Engineer: The target is a DUF448 domain-containing protein from the Terrabacteria group, and the binder is a nanobody. Residues are numbered sequentially along each chain as shown.

Target sequence: MDEQKIIRKCTACSKELSRDKLIKITVNNQKEVEIMPDSKFFGRSAYICKDIDCIEKAFKKGRIFKILKIKQDETLKEKIRAVLEN

Starting nanobody: QVQLQESGGGVVGPGGSLRLACAFSGRYGRIIKRAWFRQTPGEERDFVAAIENDDGSTSYGDFVEGRFTITRDNAKNTVNLQMNFLKPEDTADYYCAAELDEGPNYDSVYWGQGTQVTVSS

The predicted pose of the binder on its target:
Amino acid sequence: MDEQKIIRKCTACSKELSRDKLIKITVNNQKEVEIMPDSKFFGRSAYICKDIDCIEKAFKKGRIFKILKIKQDETLKEKIRAVLEN
Amino acid sequence: QVQLQESGGGVVGPGGSLRLACAFSGRYGRIIKRAWFRQTPGEERDFVAAIENDDGSTSYGDFVEGRFTITRDNAKNTVNLQMNFLKPEDTADYYCAAELDEGPNYDSVYWGQGTQVTVSS
């Protein structure tokens, strides 16, 4: 079947890419956060390029927390950076 | 904005069957995936089943153990949950949910209001 690609903006640089090329961060209705979640984890999602500069920028002014509607969490950046190291 | 309405809940004896439906209405973008969750009072919503819109692939919560089947009906614009071999533990409010593609900035998730399933001896 011909599947239309889903396009998302990076939170940091606003570049539009297929969502499969981006890091997905999802928050559920319990305010739990998962990075690159499986299909069982439903919630509001934001996207960041797989690039250390974009990760740093997304956290610099707290844009990621505003988009996800969650409180500031100092550990989240390092969890996302770990995705690049794998 | 999309509205999700569940139906088909009710009371059934152990070992019985029910079929839930969730109808989509209103203005909405492309559907990415649809799902069913369930919740008992004081607990978190528990994943039951999902179906991906792009390839139709399905996934189920571990407790389902092959007893439930999620399907979609394109003609009626619904997602359904066939529940067989029901147990008292399946008693819960069942919610449908959908992830929609409503623009590039974030994913949107919408929930129905729920339908009660009660399995009593």

How does the starting design sit?

Analyst: Mostly through CDR1 and CDR3. The target surface is rich in positive charge, and the binder's CDR3 brings acids to it: Glu99 pairs with target Arg19 and Lys24, Asp101 with Arg8, and Asp107 with all three. Binder Ala35, Phe37, Ala97 and Val109 gather around target Phe42, while CDR1 reaches Gln4, Ile6 and Ser39. Every structure and every binding outcome here is computed by a structure prediction model scoring the interface; none is measured.

Engineer: Start with CDR1. Does Arg30Tyr help or hurt?

Analyst: It hurts, by prediction, so the parent stays as it is. In the parent, the Arg30 side chain hydrogen-bonds to the backbone of target Gln4. The model finds no reliable placement for Tyr30. Tyrosine lacks arginine's charge and length, which may be why the contact isn't replaced.

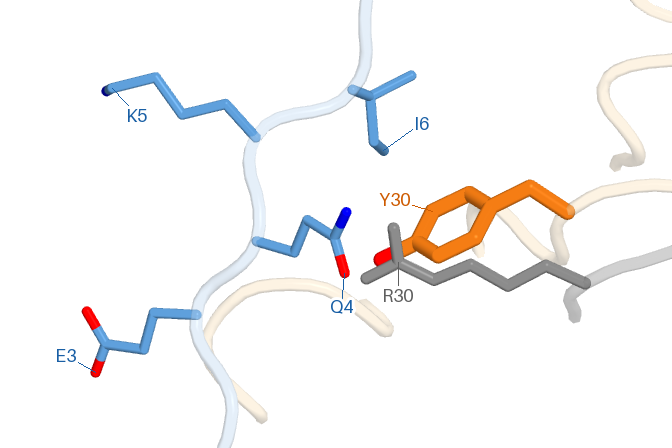
Arg30Tyr in close-up, with the old side chain gray, the new one orange, and target residues Glu3, Gln4, Lys5 and Ile6 blue. Throughout, dashed lines are the polar contacts of just the one model drawn; some don't hold up in repeat predictions, and the text doesn't count them.

Engineer: Is the variant pairing Ser59His in CDR2 with Asp107Gln in CDR3 worth pursuing for binding?

Analyst: No, it is predicted to bind worse, and the parent stands. Ser59 hydrogen-bonds to target Ser39. Asp107 does far more, with salt bridges to Arg8, Arg19 and Lys24 plus contacts with Ser45 and Tyr47. Neither new side chain is placed with confidence. Glutamine is neutral, so it can't keep the salt bridges, but the pair doesn't show which mutation costs more.

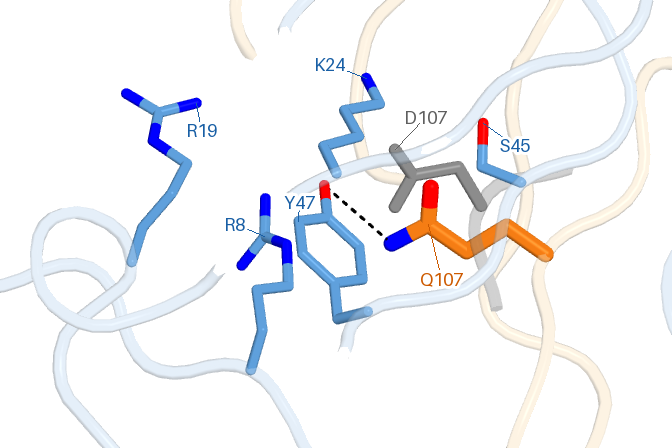
Asp107Gln in close-up, with target residues Arg8, Arg19, Lys24, Ser45 and Tyr47.

Engineer: Next, Tyr106Gln in CDR3. Does it push the binder's affinity up or down?

Analyst: Down, the model expects, so the parent is kept. Tyr106 lies against target Arg44, an aromatic ring beside a positive charge. Gln106 has no dependable pose. Losing the broad ring is the likely cost.

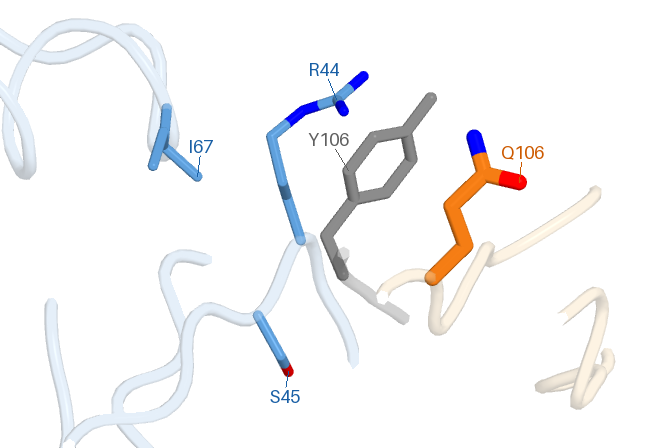
Tyr106Gln in close-up, with target residues Arg44, Ser45 and Ile67.

Engineer: Does combining Arg30Tyr with Ala98Leu, in CDR3, help or hurt?

Analyst: The prediction is that it hurts; the parent is unchanged. Arg30Tyr again puts the Gln4 hydrogen bond at risk, and it already looked unfavorable alone. Ala98 only grazes target Phe42 in the parent, and Leu98 can't be placed reliably, so its own effect stays unknown.

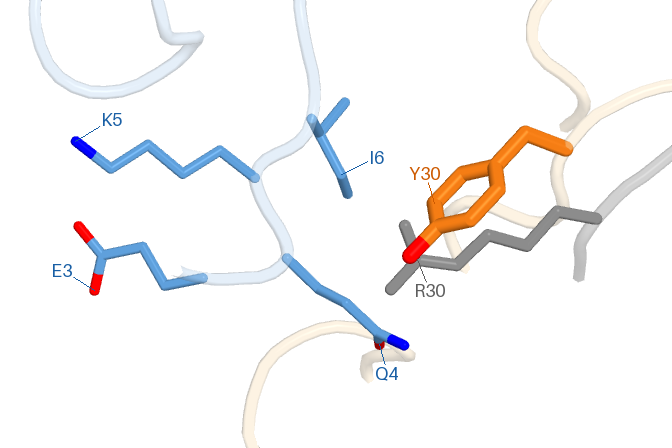
Arg30Tyr in close-up, with target residues Glu3, Gln4, Lys5 and Ile6.

Engineer: Back to position 107. Is Asp107His worth pursuing for binding?

Analyst: Not for binding; the prediction is about level, and the parent keeps its aspartate. His107 loses the salt bridges but retains the backbone-to-backbone hydrogen bond with target Ser45 and still rests on Tyr47. Elsewhere, binder Glu52 picks up a salt bridge with Arg8, which may offset part of the loss.

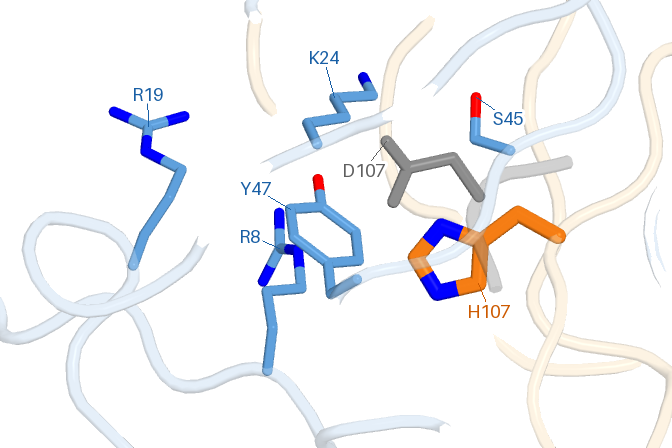
Asp107His in close-up, with target residues Arg8, Arg19, Lys24, Ser45 and Tyr47.

Engineer: What about Asp55Tyr in CDR2: does it push affinity up or down?

Analyst: Neither direction, by prediction, and the parent stays. Position 55 has no lasting contact with the target as aspartate or as tyrosine. A larger aromatic side chain probably gains little where it finds nothing to lean on.

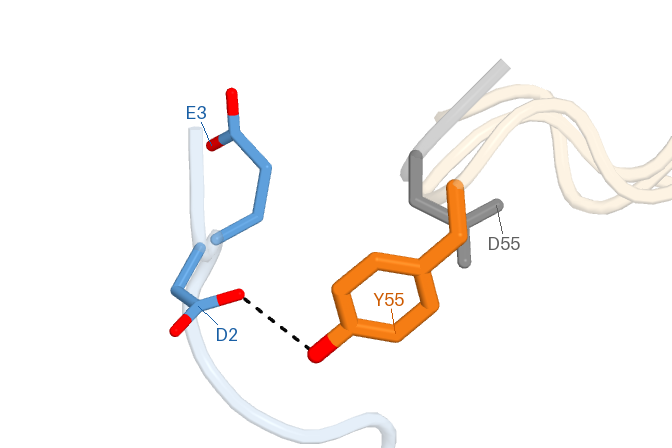
Asp55Tyr in close-up, with target residues Asp2 and Glu3.

Engineer: And its neighbor: does Asp54Asn help or hurt?

Analyst: Neither; the predicted binding is about the same, so the parent isn't replaced. Asp54 makes no stable contact in this parent, and Asn54 manages only a glancing one with target Asp2. Removing the charge costs little here, presumably because it isn't paired with anything.

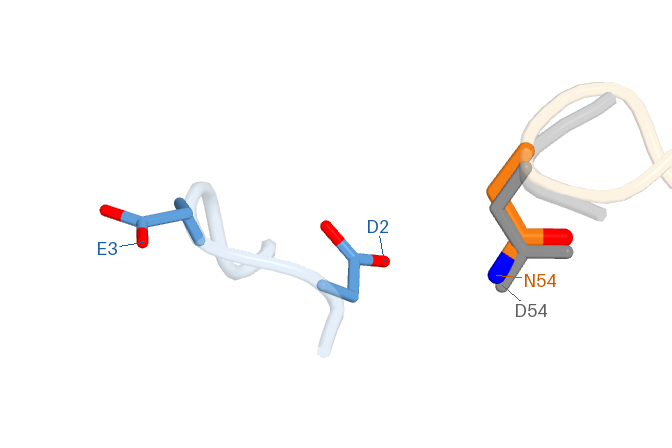
Asp54Asn in close-up, with target residues Asp2 and Glu3.

Engineer: Is Tyr106Asn worth pursuing for binding?

Analyst: No, the model ranks it as a weaker binder, and the parent holds. The ring against target Arg44 is replaced by a short polar side chain with no trustworthy pose. As with glutamine, the missing aromatic surface is the simplest explanation.

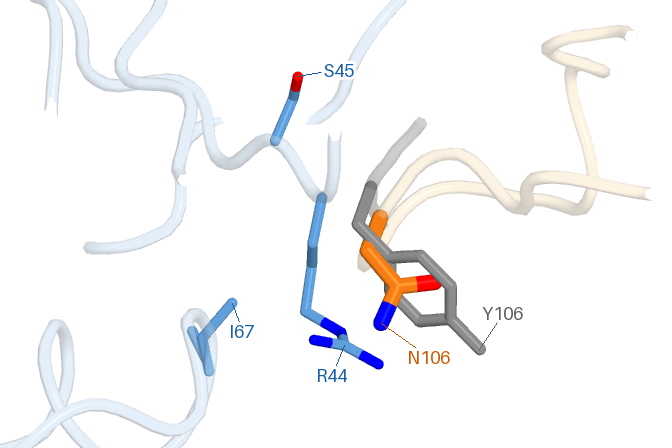
Tyr106Asn in close-up, with target residues Arg44, Ser45 and Ile67.

Engineer: Now two CDR3 mutations together, Leu100Met and Gly103Ala. Do they push affinity up or down?

Analyst: Neither way, as predicted, so the parent remains. Leu100 merely grazes target Arg8, while the backbone of Gly103 hydrogen-bonds to it; both contacts disappear. Arg19 also changes partners, leaving Glu99 and Asp107 for Glu52 and Asp54. Those new salt bridges may balance the losses, though the mutations can't be judged separately.

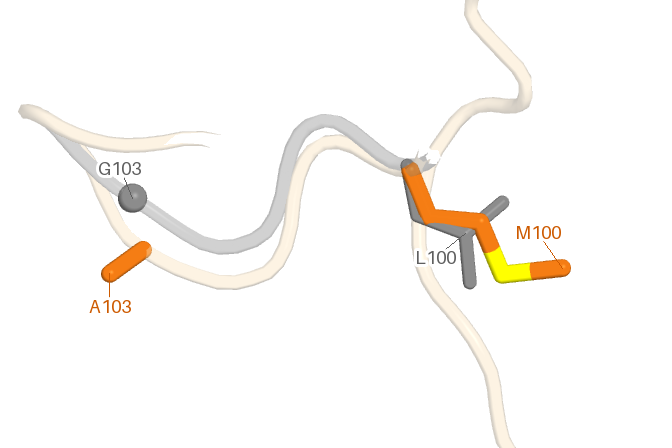
Gly103Ala and Leu100Met in close-up, the old binder laid onto the new pose, with no target residue near enough to be drawn.

Engineer: Does Pro104Asp, also in CDR3, help or hurt?

Analyst: Neither; it is predicted to bind about equally well, and the parent keeps proline. Pro104 packs against target Lys9 and shares a backbone-to-backbone hydrogen bond with it. Asp104 holds no steady contact, despite a charge that could suit lysine. The contacts don't clearly explain why the loss goes unpunished.

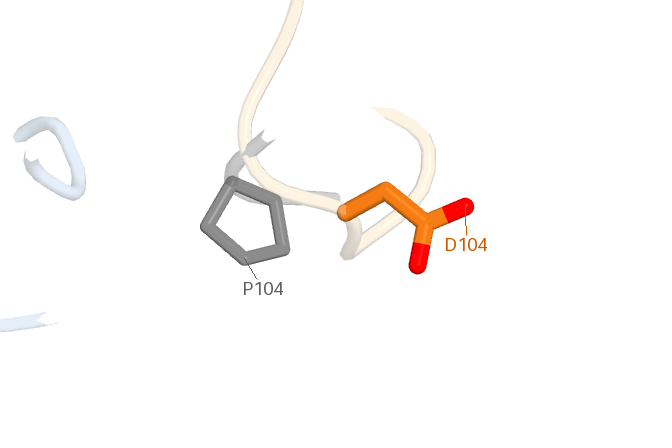
Pro104Asp in close-up, the old binder laid onto the new pose, with no target residue near enough to be drawn.

Engineer: Is Asp101Glu in CDR3 worth pursuing for binding?

Analyst: Yes, it is predicted to bind better, and it becomes the new parent. Glu101 keeps the salt bridge with target Arg8 and also packs along that residue. The charge is the same but the side chain is longer, which may let it cover more of the arginine. Other contacts shift too: Lys33 gains a hydrogen bond to the backbone of Phe41, and Glu52 pairs with Arg19, while Glu99 and Asp107 let Arg19 go.

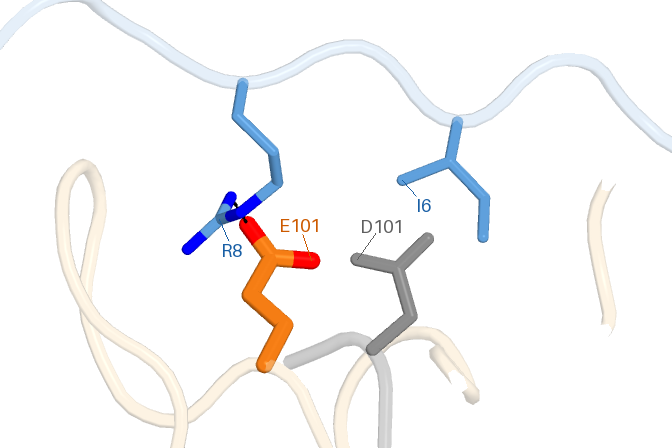
Asp101Glu in close-up, with target residues Ile6 and Arg8.

Engineer: On that Glu101 parent, take Ile31Val in CDR1 with Tyr106Gln. Is affinity pushed up or down?

Analyst: Down, and by a large margin in the prediction; the Glu101 parent stays. Ile31 has only a marginal contact with target Ile6, and Val31 has none that lasts. Tyr106 now packs on Arg44 and hydrogen-bonds to Arg8 through its own backbone; Gln106 keeps only faint touches. The lost ring is again a plausible cause, but the size of the drop belongs to the pair.

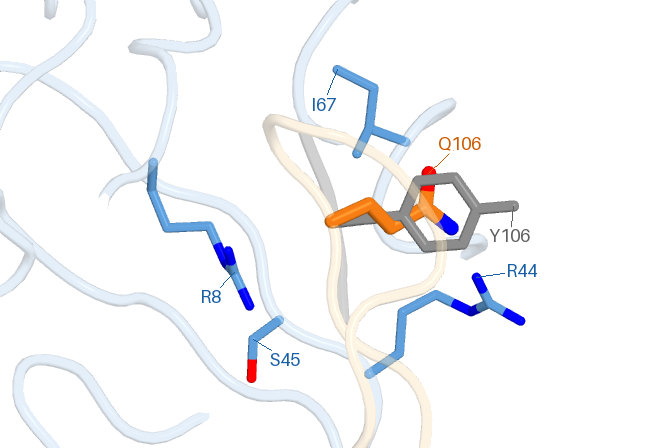
Tyr106Gln in close-up, with target residues Arg8, Arg44, Ser45 and Ile67.

Engineer: Does Ser108Thr in CDR3 help or hurt?

Analyst: Neither, according to the model, so the parent is retained. Serine and threonine both lightly touch target Gly43 and Arg44. The swap adds one methyl group and keeps the hydroxyl, too small a change, it seems, to matter here.

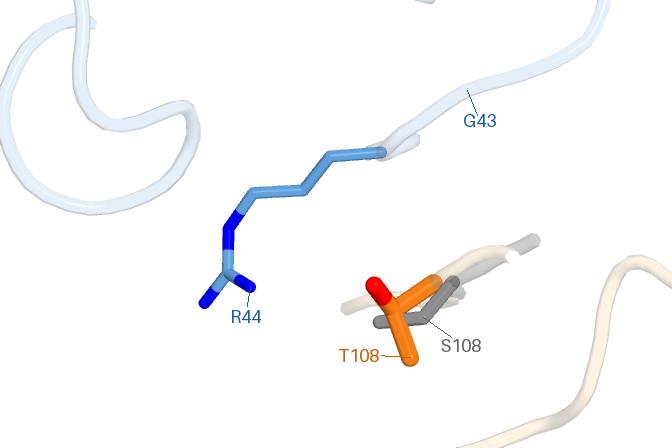
Ser108Thr in close-up, with target residues Gly43 and Arg44.

Engineer: Is the variant joining Asn53Glu in CDR2 with Asn105Tyr in CDR3 worth pursuing for binding?

Analyst: Yes, it is predicted to bind better, so both mutations join Glu101 in the parent. Asn105 has only slight contacts across several target residues. Tyr105 packs on Lys9, Cys10, Thr11 and Ser14 and hydrogen-bonds to Ser14. Position 53 barely meets Gln4 before or after. The larger aromatic surface at 105 is the likelier source of the gain, but the two were never separated.

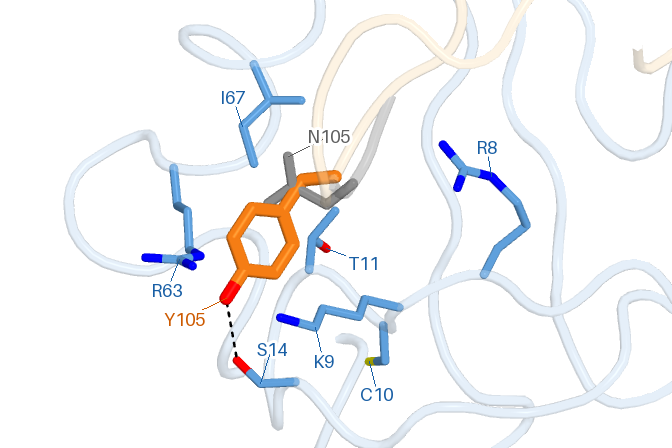
Asn105Tyr in close-up, with target residues Arg8, Lys9, Cys10, Thr11, Ser14, Arg63 and Ile67.

Engineer: With that parent, do Ile32Asp and Lys33Arg, both in CDR1, push affinity up or down?

Analyst: Down, with a large predicted loss, so neither is carried forward. Ile32 packs on target Ile6; Asp32 gives that up for a salt bridge with Arg8. Arg33 keeps lysine's hydrogen bonds to the backbones of Ser39 and Phe41 and its packing on Phe42. Trading greasy contact for charge at 32 is the more visible change, though the pair alone can't prove it responsible.

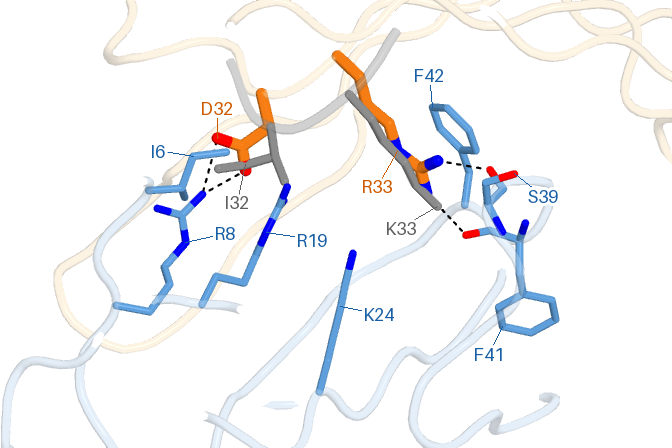
Lys33Arg and Ile32Asp in close-up, with target residues Ile6, Arg8, Arg19, Lys24, Ser39, Phe41 and Phe42.

Engineer: Does Lys33Arg with Leu100Ile help or hurt?

Analyst: Neither; predicted binding is about unchanged, and the parent stays. Arg33 preserves lysine's contacts, including its uneasy closeness to target Lys24, and position 100 has no stable contact with either side chain. Both mutations are conservative, which fits the flat result.

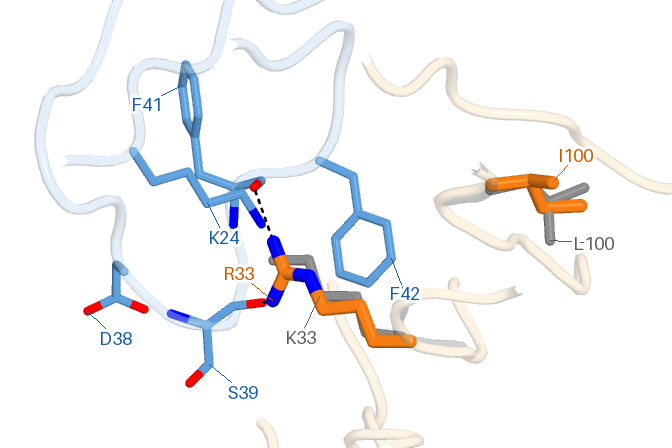
Lys33Arg and Leu100Ile in close-up, with target residues Lys24, Asp38, Ser39, Phe41 and Phe42.

Engineer: Is Pro104Leu worth pursuing for binding?

Analyst: No, the model expects weaker binding, and the parent keeps Pro104. Proline lightly touches target Arg8 and Lys9; leucine touches only Lys9. Next door, Tyr105 loses its packing on Thr11. The bulkier side chain may disturb that neighbor.

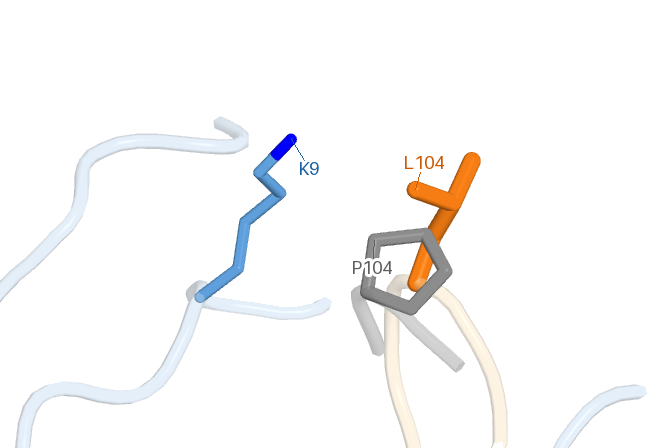
Pro104Leu in close-up, with target residue Lys9.

Engineer: Do Pro104Ser and Asp107Thr together push affinity up or down?

Analyst: Down, and the predicted drop is large; the parent is kept. Thr107 retains the backbone-to-backbone hydrogen bond with target Ser45 but loses the salt bridge with Arg8 and the contacts with Tyr47. Ser104 still brushes Lys9. Loss of the negative charge probably contributes, but the pair leaves each share open.

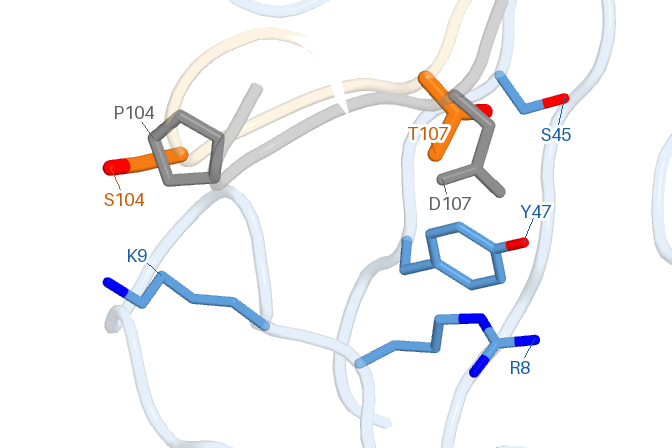
Asp107Thr and Pro104Ser in close-up, with target residues Arg8, Lys9, Ser45 and Tyr47.

Engineer: Does Lys33Ile help or hurt?

Analyst: It hurts badly in the prediction, so Lys33 stays. Ile33 still packs on target Ser39 and Phe42, and it escapes the repulsion from Lys24. But it can't make lysine's side-chain hydrogen bonds to the backbones of Ser39 and Phe41, and that lost polarity is the likely cost.

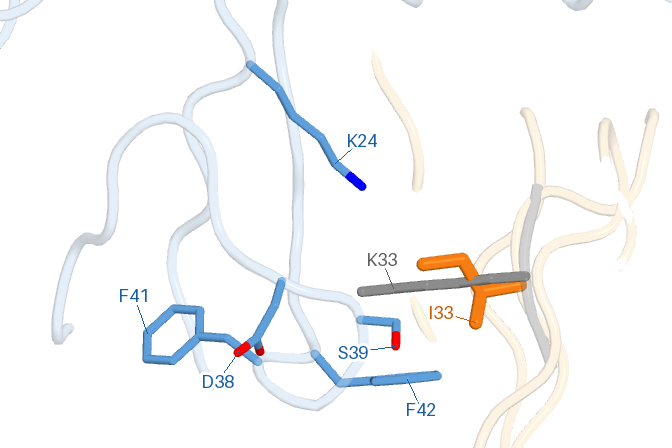
Lys33Ile in close-up, with target residues Lys24, Asp38, Ser39, Phe41 and Phe42.

Engineer: Which design is best overall, then?

Analyst: The parent carrying Asp101Glu, Asn53Glu and Asn105Tyr. It is predicted to bind far better than the start, with moderate confidence in its modelled interface.

Final nanobody: QVQLQESGGGVVGPGGSLRLACAFSGRYGRIIKRAWFRQTPGEERDFVAAIEEDDGSTSYGDFVEGRFTITRDNAKNTVNLQMNFLKPEDTADYYCAAELEEGPYYDSVYWGQGTQVTVSS

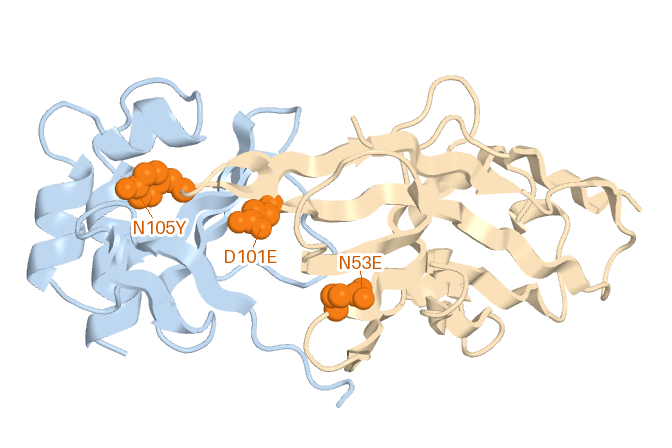
The whole final complex, with the target pale blue, the binder pale orange, and the side chains that differ from the start shown as orange spheres.

Engineer: What does this target want from a binder?

Analyst: The predictions favor acids facing its basic surface, placed with care. At 101, glutamate beats aspartate against Arg8. At 107, aspartate is the safest choice: histidine came out level in the starting design, while glutamine and threonine appeared only in losing pairs.

They also favor aromatic rings in CDR3. Tyr106 belongs against Arg44; every glutamine or asparagine variant there lost, once alongside another mutation. Tyr105 appears to add useful packing around Lys9 to Ser14, though it arrived with Asn53Glu.

In CDR1, keep Arg30 rather than tyrosine. Position 33 wants a long, positively charged side chain that can hydrogen-bond: arginine was tolerated beside Leu100Ile, isoleucine was not. Position 32 probably wants a greasy side chain against Ile6, though its aspartate was tested only with Lys33Arg.

Pro104 is best left alone now: aspartate was tolerated in the starting design, but leucine lost once Tyr105 was present, as did serine paired with Asp107Thr. Ser108 tolerates threonine. Positions 54 and 55 looked permissive at the start, but Asp54 now pairs with Arg19, so that earlier tolerance may no longer hold.